# Designing a Minibinder Against a YedF-like Protein

The target is a sulfurtransferase-like selenium metabolism protein, YedF, from an unclassified Campylobacter; the sequence shown may be one domain of it. The binder is a helical minibinder of 74 residues.

Target sequence: MKIDYSITLLGEPCPYPAIVANEAINKLKSGEVLEIISDCPQSINGIVPDMKKLGHSCEVVQNGSVLGFYITKS

Starting binder sequence: SKAAKLKKLLKENPEAAEELAKAFKETGLGKLFEKFLSSSSSESAASAVLIIFKLFSKEEPPLRELYEKVMADE

The site combines a target helix (Tyr16, Ile19, Val20, Glu23, Ala24, Lys27), strand residues (Tyr5, Ser6, Ile7, Thr8, Glu32) and loop residues (Leu9, Glu12, Leu28, Lys29). It is a mixed surface, greasy in places and charged at Glu12, Glu23, Lys27, Lys29 and Glu32. The binder meets it mostly with its helices 3 and 4. Every structure and outcome described here is a computed prediction, and no experiment has tested any of them.

## Glu12 and the Tyr5 strand

The first step makes two substitutions, K35R in helix 3 and I51T in helix 4, and the predicted effect is positive. Both are carried forward. Binder Lys35 forms a salt bridge with the target's Glu12, and Arg35 keeps it, as expected of another positive side chain. Ile51 rests on the target's Tyr5 and Ile7; the smaller Thr51 keeps only Ile7. Binder Ser44 also loses a hydrogen bond to Glu12, so the contacts do not explain the gain.

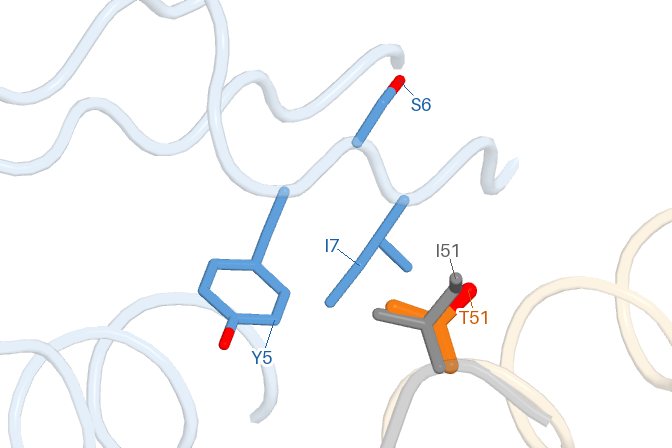
Close-up of I51T beside the target's Tyr5, Ser6 and Ile7, with the old side chain in gray, the new one in orange and the target's residues in blue. Throughout, dashed lines are the polar contacts of just the one model drawn; some don't hold up in repeat predictions, and the text doesn't count them.

Next come L29V in helix 3 and L55M in helix 4. The predicted effect is strongly negative, and the best design so far is unchanged. Leu29 sits against the target's Ile19 and Val20, while Leu55 touches Tyr5, Ala24 and Lys27. With both replaced, the model no longer places the binder with confidence. All four side chains are hydrophobic, so shape and size probably matter here, though the pair cannot show which change does the harm.

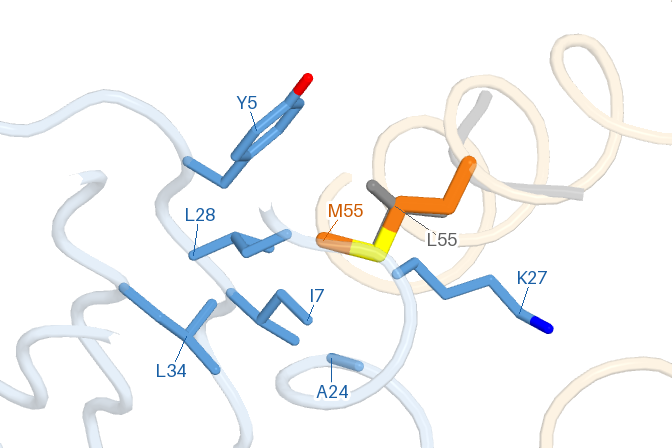
Close-up of L55M, with the target's Tyr5, Ile7, Ala24, Lys27, Leu28 and Leu34.

## Lys27 at the target helix

This step pairs K8R in helix 1 with F56D in helix 4. The predicted effect is positive, and both substitutions join the best design so far. Residue 8 has no steady contact with the target before or after. Phe56 lies against the target's Lys27; Asp56 stays against it and adds a salt bridge. A negative side chain plausibly suits a lysine better than an aromatic ring does, although the two substitutions are not tested apart.

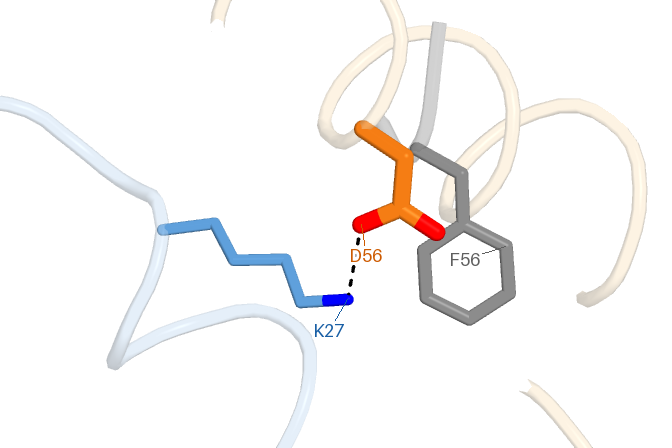
Close-up of F56D and the target's Lys27.

## Between Glu12, Val20 and the strand

R35Q and A48K are tried together, and the predicted effect is strongly negative; neither is kept. Arg35 holds the salt bridge to the target's Glu12, and the small Ala48 nestles against Val20. Afterwards no reliable binding pose remains. Glutamine has no charge to offer Glu12, and a long, charged lysine is a poor match for Val20, so either could contribute.

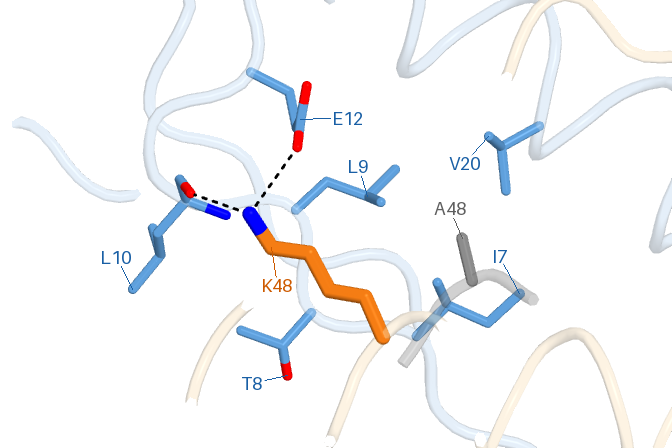
Close-up of A48K, with the target's Ile7, Thr8, Leu9, Leu10, Glu12 and Val20.

The following step combines T51I and L55V, both in helix 4. Its predicted effect is strongly negative, and the best design so far stands. Thr51 contacts the target's Tyr5 and Ile7, and Leu55 reaches Tyr5, Ala24, Lys27 and Leu28. The variant has no dependable pose. Valine is shorter than leucine and may fill this area less well; isoleucine at 51 is harder to blame, since the starting design carries it.

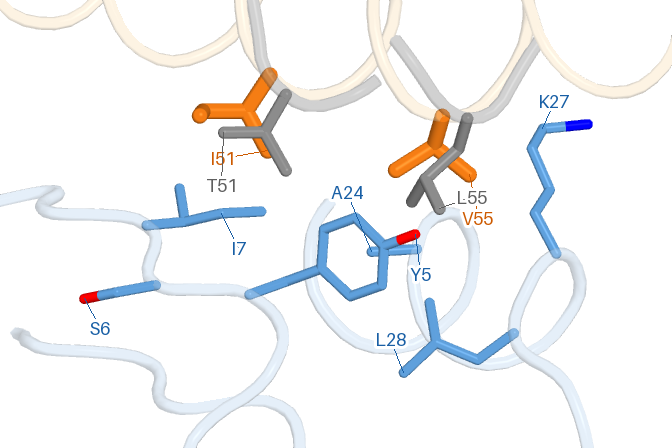
Close-up of L55V and T51I, with the target's Tyr5, Ser6, Ile7, Ala24, Lys27 and Leu28.

## Helix 3 and the far end of helix 4

For L32M in helix 3 with I52V in helix 4, the predicted effect is negative, so both are dropped. Leu32 only grazes the target's Glu12 and Val20, whereas Met32 presses firmly on them. Ile52 lightly touches Val20 and Lys27; the shorter Val52 keeps just a faint contact with Lys27. Binder Leu29 also loses Tyr16, and Ala48 loses Val20. Those losses may outweigh what methionine gains.

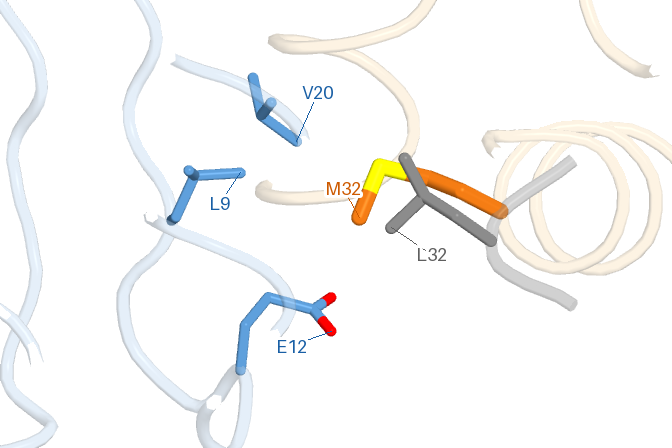
Close-up of L32M, with the target's Leu9, Glu12 and Val20.

R35L and K58E give a strongly negative predicted effect, and the best design so far does not change. Leu35 has no steady contact, so the salt bridge from Arg35 to the target's Glu12 is gone, as expected when charge is removed. Glu58 keeps the hydrogen bond that Lys58 makes to Tyr5. Elsewhere, Ser42 gains a hydrogen bond to Glu12 while Ser44 loses one.

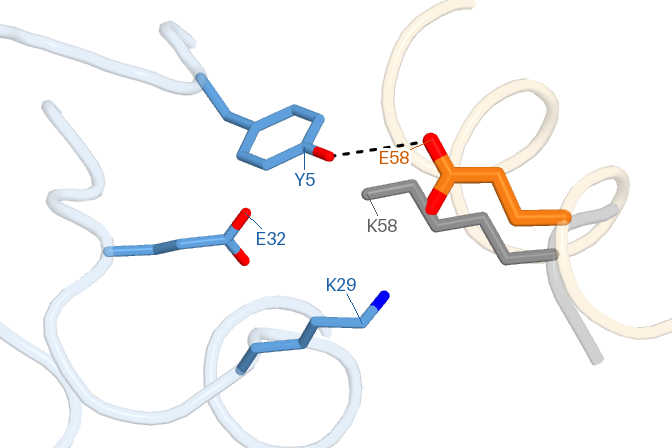
Close-up of K58E, with the target's Tyr5, Lys29 and Glu32.

## Ser47, Ala48 and their neighbors on helix 4

S47H and A48L are neighbors in sequence, and changing both has a strongly negative predicted effect. Neither is retained. The side chain of Ser47 hydrogen-bonds to the backbone of the target's Thr8 and also rests on that residue, while Ala48 sits on Val20. The model finds no convincing pose for the variant. Both new side chains are larger, and crowding is a reasonable suspicion.

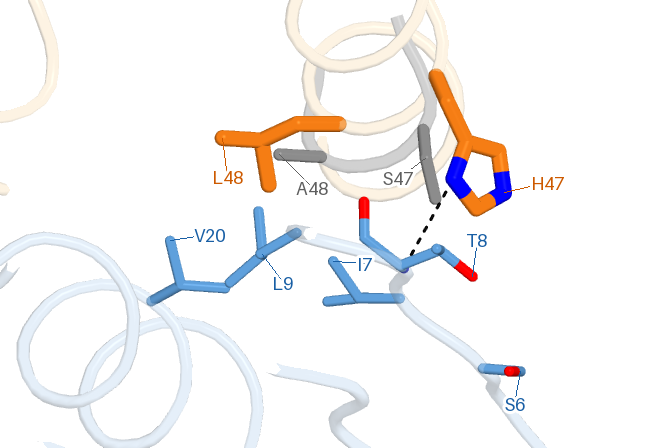
Close-up of S47H and A48L, with the target's Ser6, Ile7, Thr8, Leu9 and Val20.

With L55D and K58E, the predicted effect is again strongly negative, and the earlier residues remain. Leu55 lies among the target's Tyr5, Ala24, Lys27 and Leu28, and Lys58 hydrogen-bonds to Tyr5. Confidence in the pose disappears. Placing a charged aspartate where leucine meets largely hydrophobic neighbors is a likely problem, but K58E may share the blame.

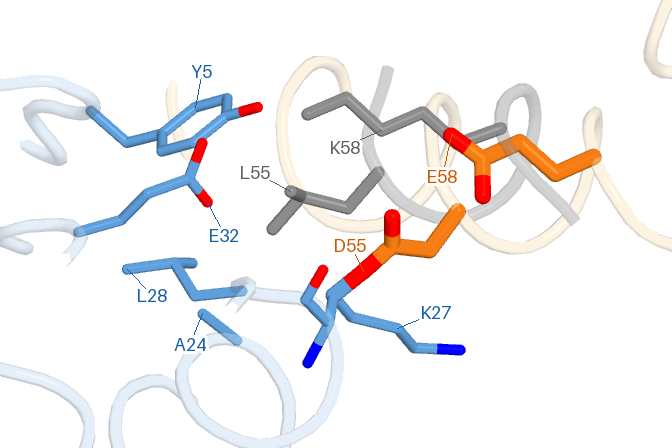
Close-up of L55D and K58E, with the target's Tyr5, Ala24, Lys27, Leu28 and Glu32.

A45K and D56E follow, with a negative predicted effect; the best design so far is kept. On paper the contacts look richer. Lys45 forms a salt bridge with the target's Glu12, where Ala45 hardly reaches it. Glu56 preserves Asp56's salt bridge to Lys27, and binder Glu59 adds another. Ser44, however, loses its contacts with Leu9 and Glu12. The contacts alone do not settle why the design ranks lower.

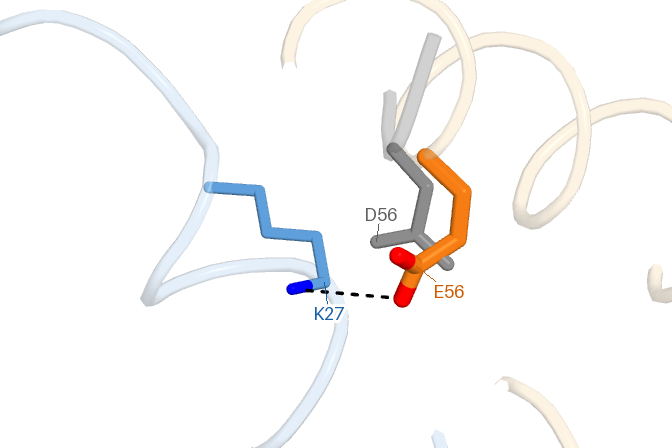
Close-up of D56E and the target's Lys27.

S47Y and T51H bring two larger rings to helix 4, and the predicted effect is strongly negative. Both are set aside. Ser47 bonds to the backbone of the target's Thr8, and Thr51 rests on Tyr5 and Ile7. No trustworthy pose survives, which would fit a lack of room for larger side chains.

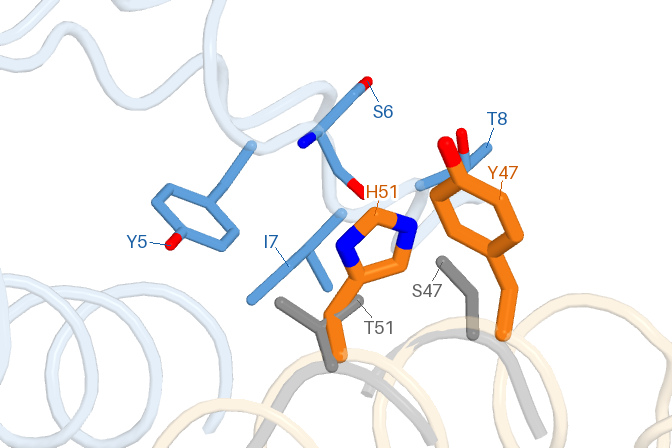
Close-up of S47Y and T51H, the variant laid onto the earlier design's pose, with the target's Tyr5, Ser6, Ile7 and Thr8.

## Two ends of helix 4: Ser44 and Lys58

The step S44G plus K58R has a positive predicted effect, and both substitutions are carried forward. Ser44 contacts the target's Leu9 and Glu12 and hydrogen-bonds to Glu12; Gly44, without a side chain, leaves only faint contacts. Arg58 keeps the hydrogen bond to Tyr5, adds one to the backbone of Lys27, and forms a salt bridge with Glu32. Those additions may compensate for what Ser44 gives up. Binder Ser42 also gains a hydrogen bond to Glu12.

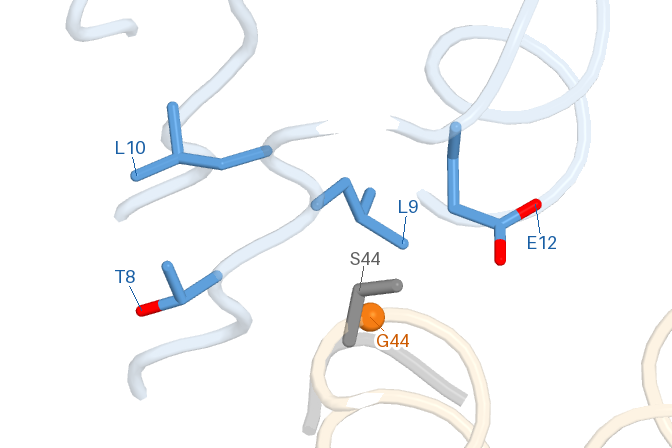
Close-up of S44G, with the target's Thr8, Leu9, Leu10 and Glu12.

## Glu23 and Tyr16 on the target helix

T27A in helix 2 and I52L in helix 4 leave the prediction about where it was: the predicted effect is neutral, and the best design so far stays. Ala27 still rests on the target's Glu23, as Thr27 does. Leu52 touches Glu23 and Ala24 as well as the Lys27 that Ile52 already meets, but binder Leu29 loses Glu23.

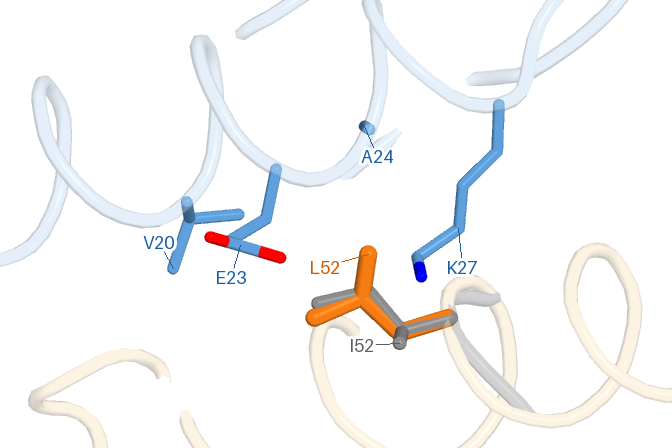
Close-up of I52L, with the target's Val20, Glu23, Ala24 and Lys27.

A23I in helix 2 and K31P in helix 3 also have a neutral predicted effect, and neither is adopted. Residue 23 has no steady target contact in either form. Lys31 only brushes the target's Tyr16, while Pro31 sits squarely against it, a contact that brings no visible benefit.

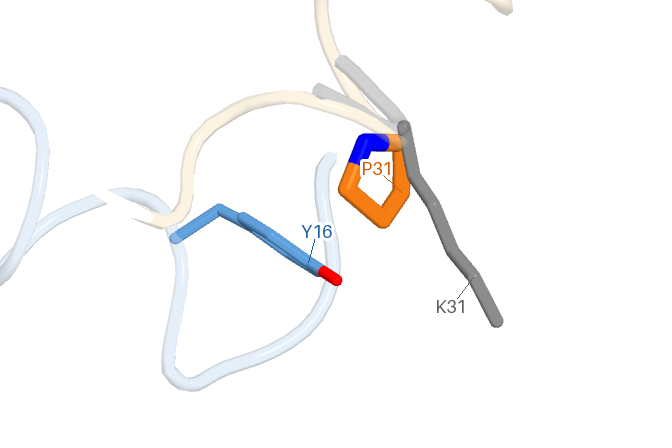
Close-up of K31P and the target's Tyr16.

L29N and A45L together have a strongly negative predicted effect, so the best design so far persists. Leu29 spans the target's Tyr16, Ile19, Val20 and Glu23. Asn29 keeps only Glu23, with a hydrogen bond to it. Residue 45 barely meets Glu12 either way. Losing hydrophobic contact at 29 is the likeliest reason, though A45L is not ruled out.

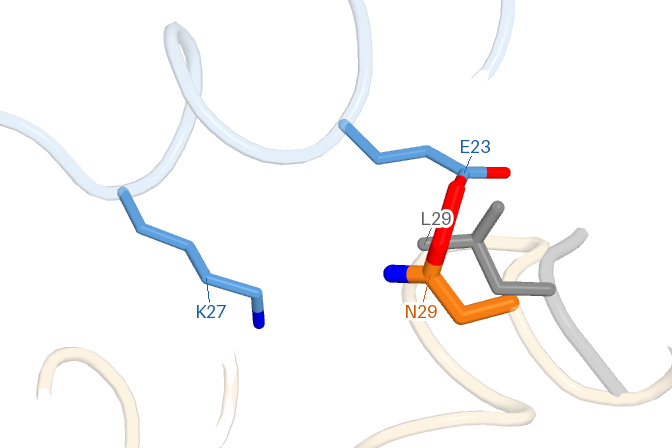
Close-up of L29N, the old binder laid onto the new pose, with the target's Glu23 and Lys27.

T27A returns, now with E34D in helix 3. The predicted effect is positive, and both are carried forward. Ala27 still lies on the target's Glu23, and residue 34 has no steady contact before or after. Elsewhere, the backbone of binder Ala45 gains a hydrogen bond to Glu12, and Ile52 gains contact with Glu23. Why these distant changes appear is unclear.

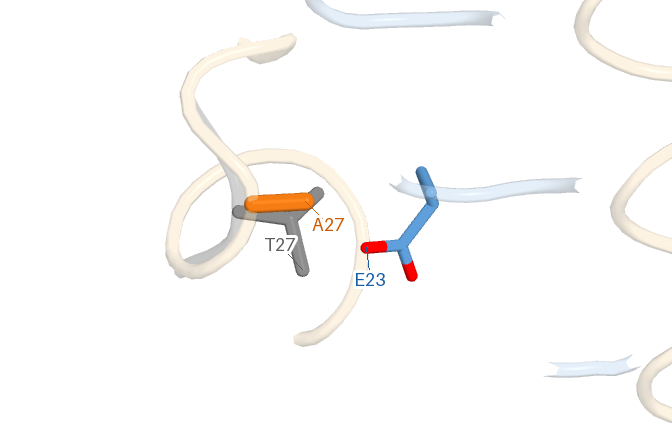
Close-up of T27A and the target's Glu23.

## Beyond the contact surface, and Leu32

E26D in helix 2 and S41P in a loop produce a neutral predicted effect, and the best design so far is not replaced. Neither position steadily touches the target in either form. The backbone hydrogen bond from binder Ala45 to Glu12 is lost, with little apparent consequence.

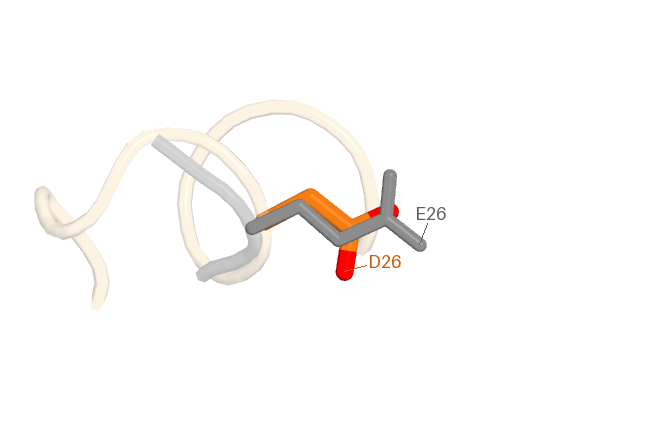
Close-up of E26D, where no target residue is close enough to be drawn.

L32M, now paired with L66V in helix 5, has a negative predicted effect and is not kept. Leu32 rests on the target's Tyr16; Met32 touches Tyr16, Glu12 and Val20. Residue 66 makes no steady contact. As the visible contacts grow, they offer no explanation for the drop.

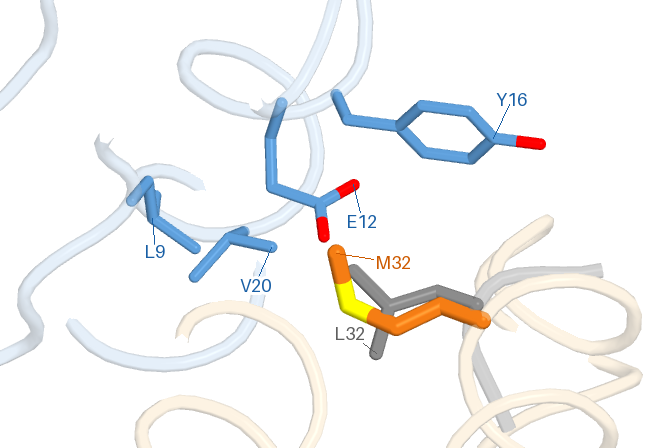
Close-up of L32M, with the target's Leu9, Glu12, Tyr16 and Val20.

## The final complex

The overall best is the design reached with T27A and E34D. It is predicted to be far better than the start, with a confidently modelled interface.

Final binder sequence: SKAAKLKRLLKENPEAAEELAKAFKEAGLGKLFDRFLSSSSSEGAASAVLTIFKLDSREEPPLRELYEKVMADE

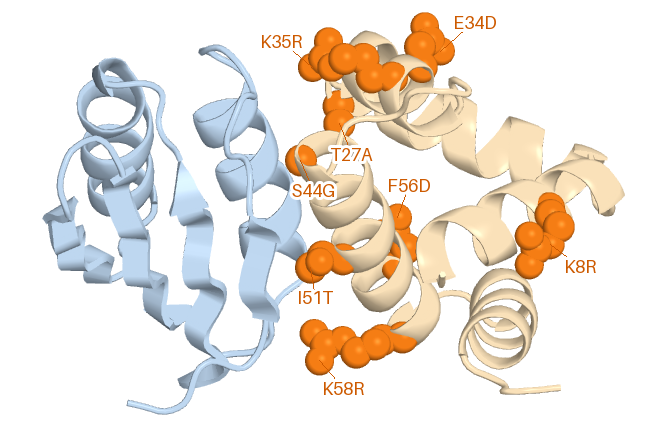
The whole final complex, with the target in pale blue, the binder in pale orange and the side chains that differ from the start as orange spheres.

## What this target wants from a binder

The predictions favor a hydrophobic core with charges matched around it. Leucine is the best choice seen at binder positions 29 and 55, facing the target helix and, at 55, Tyr5 too. Every replacement tried at either position falls in a strongly negative pair, so avoid trimming them or making them polar, while remembering that no substitution was isolated.

Around that core, position 35 favors a positive side chain for the target's Glu12, position 56 an aspartate for Lys27, and position 58 an arginine near Tyr5 and Glu32. Neutral residues at 35 and glutamate at 58 appear only in strongly negative pairs. More charge is not automatically better, as A45K with D56E shows.

Where helix 4 runs close to the target, small residues are favored: Ser47, Ala48 and Thr51. Larger ones there coincide with lost poses, although Ile51 is tolerated in the starting design. Glycine is acceptable at 44 and alanine at 27. Leu32 is the safer choice over methionine, which adds contacts yet appears in two negative pairs. A longer contact list, then, is no guarantee of a better predicted binder.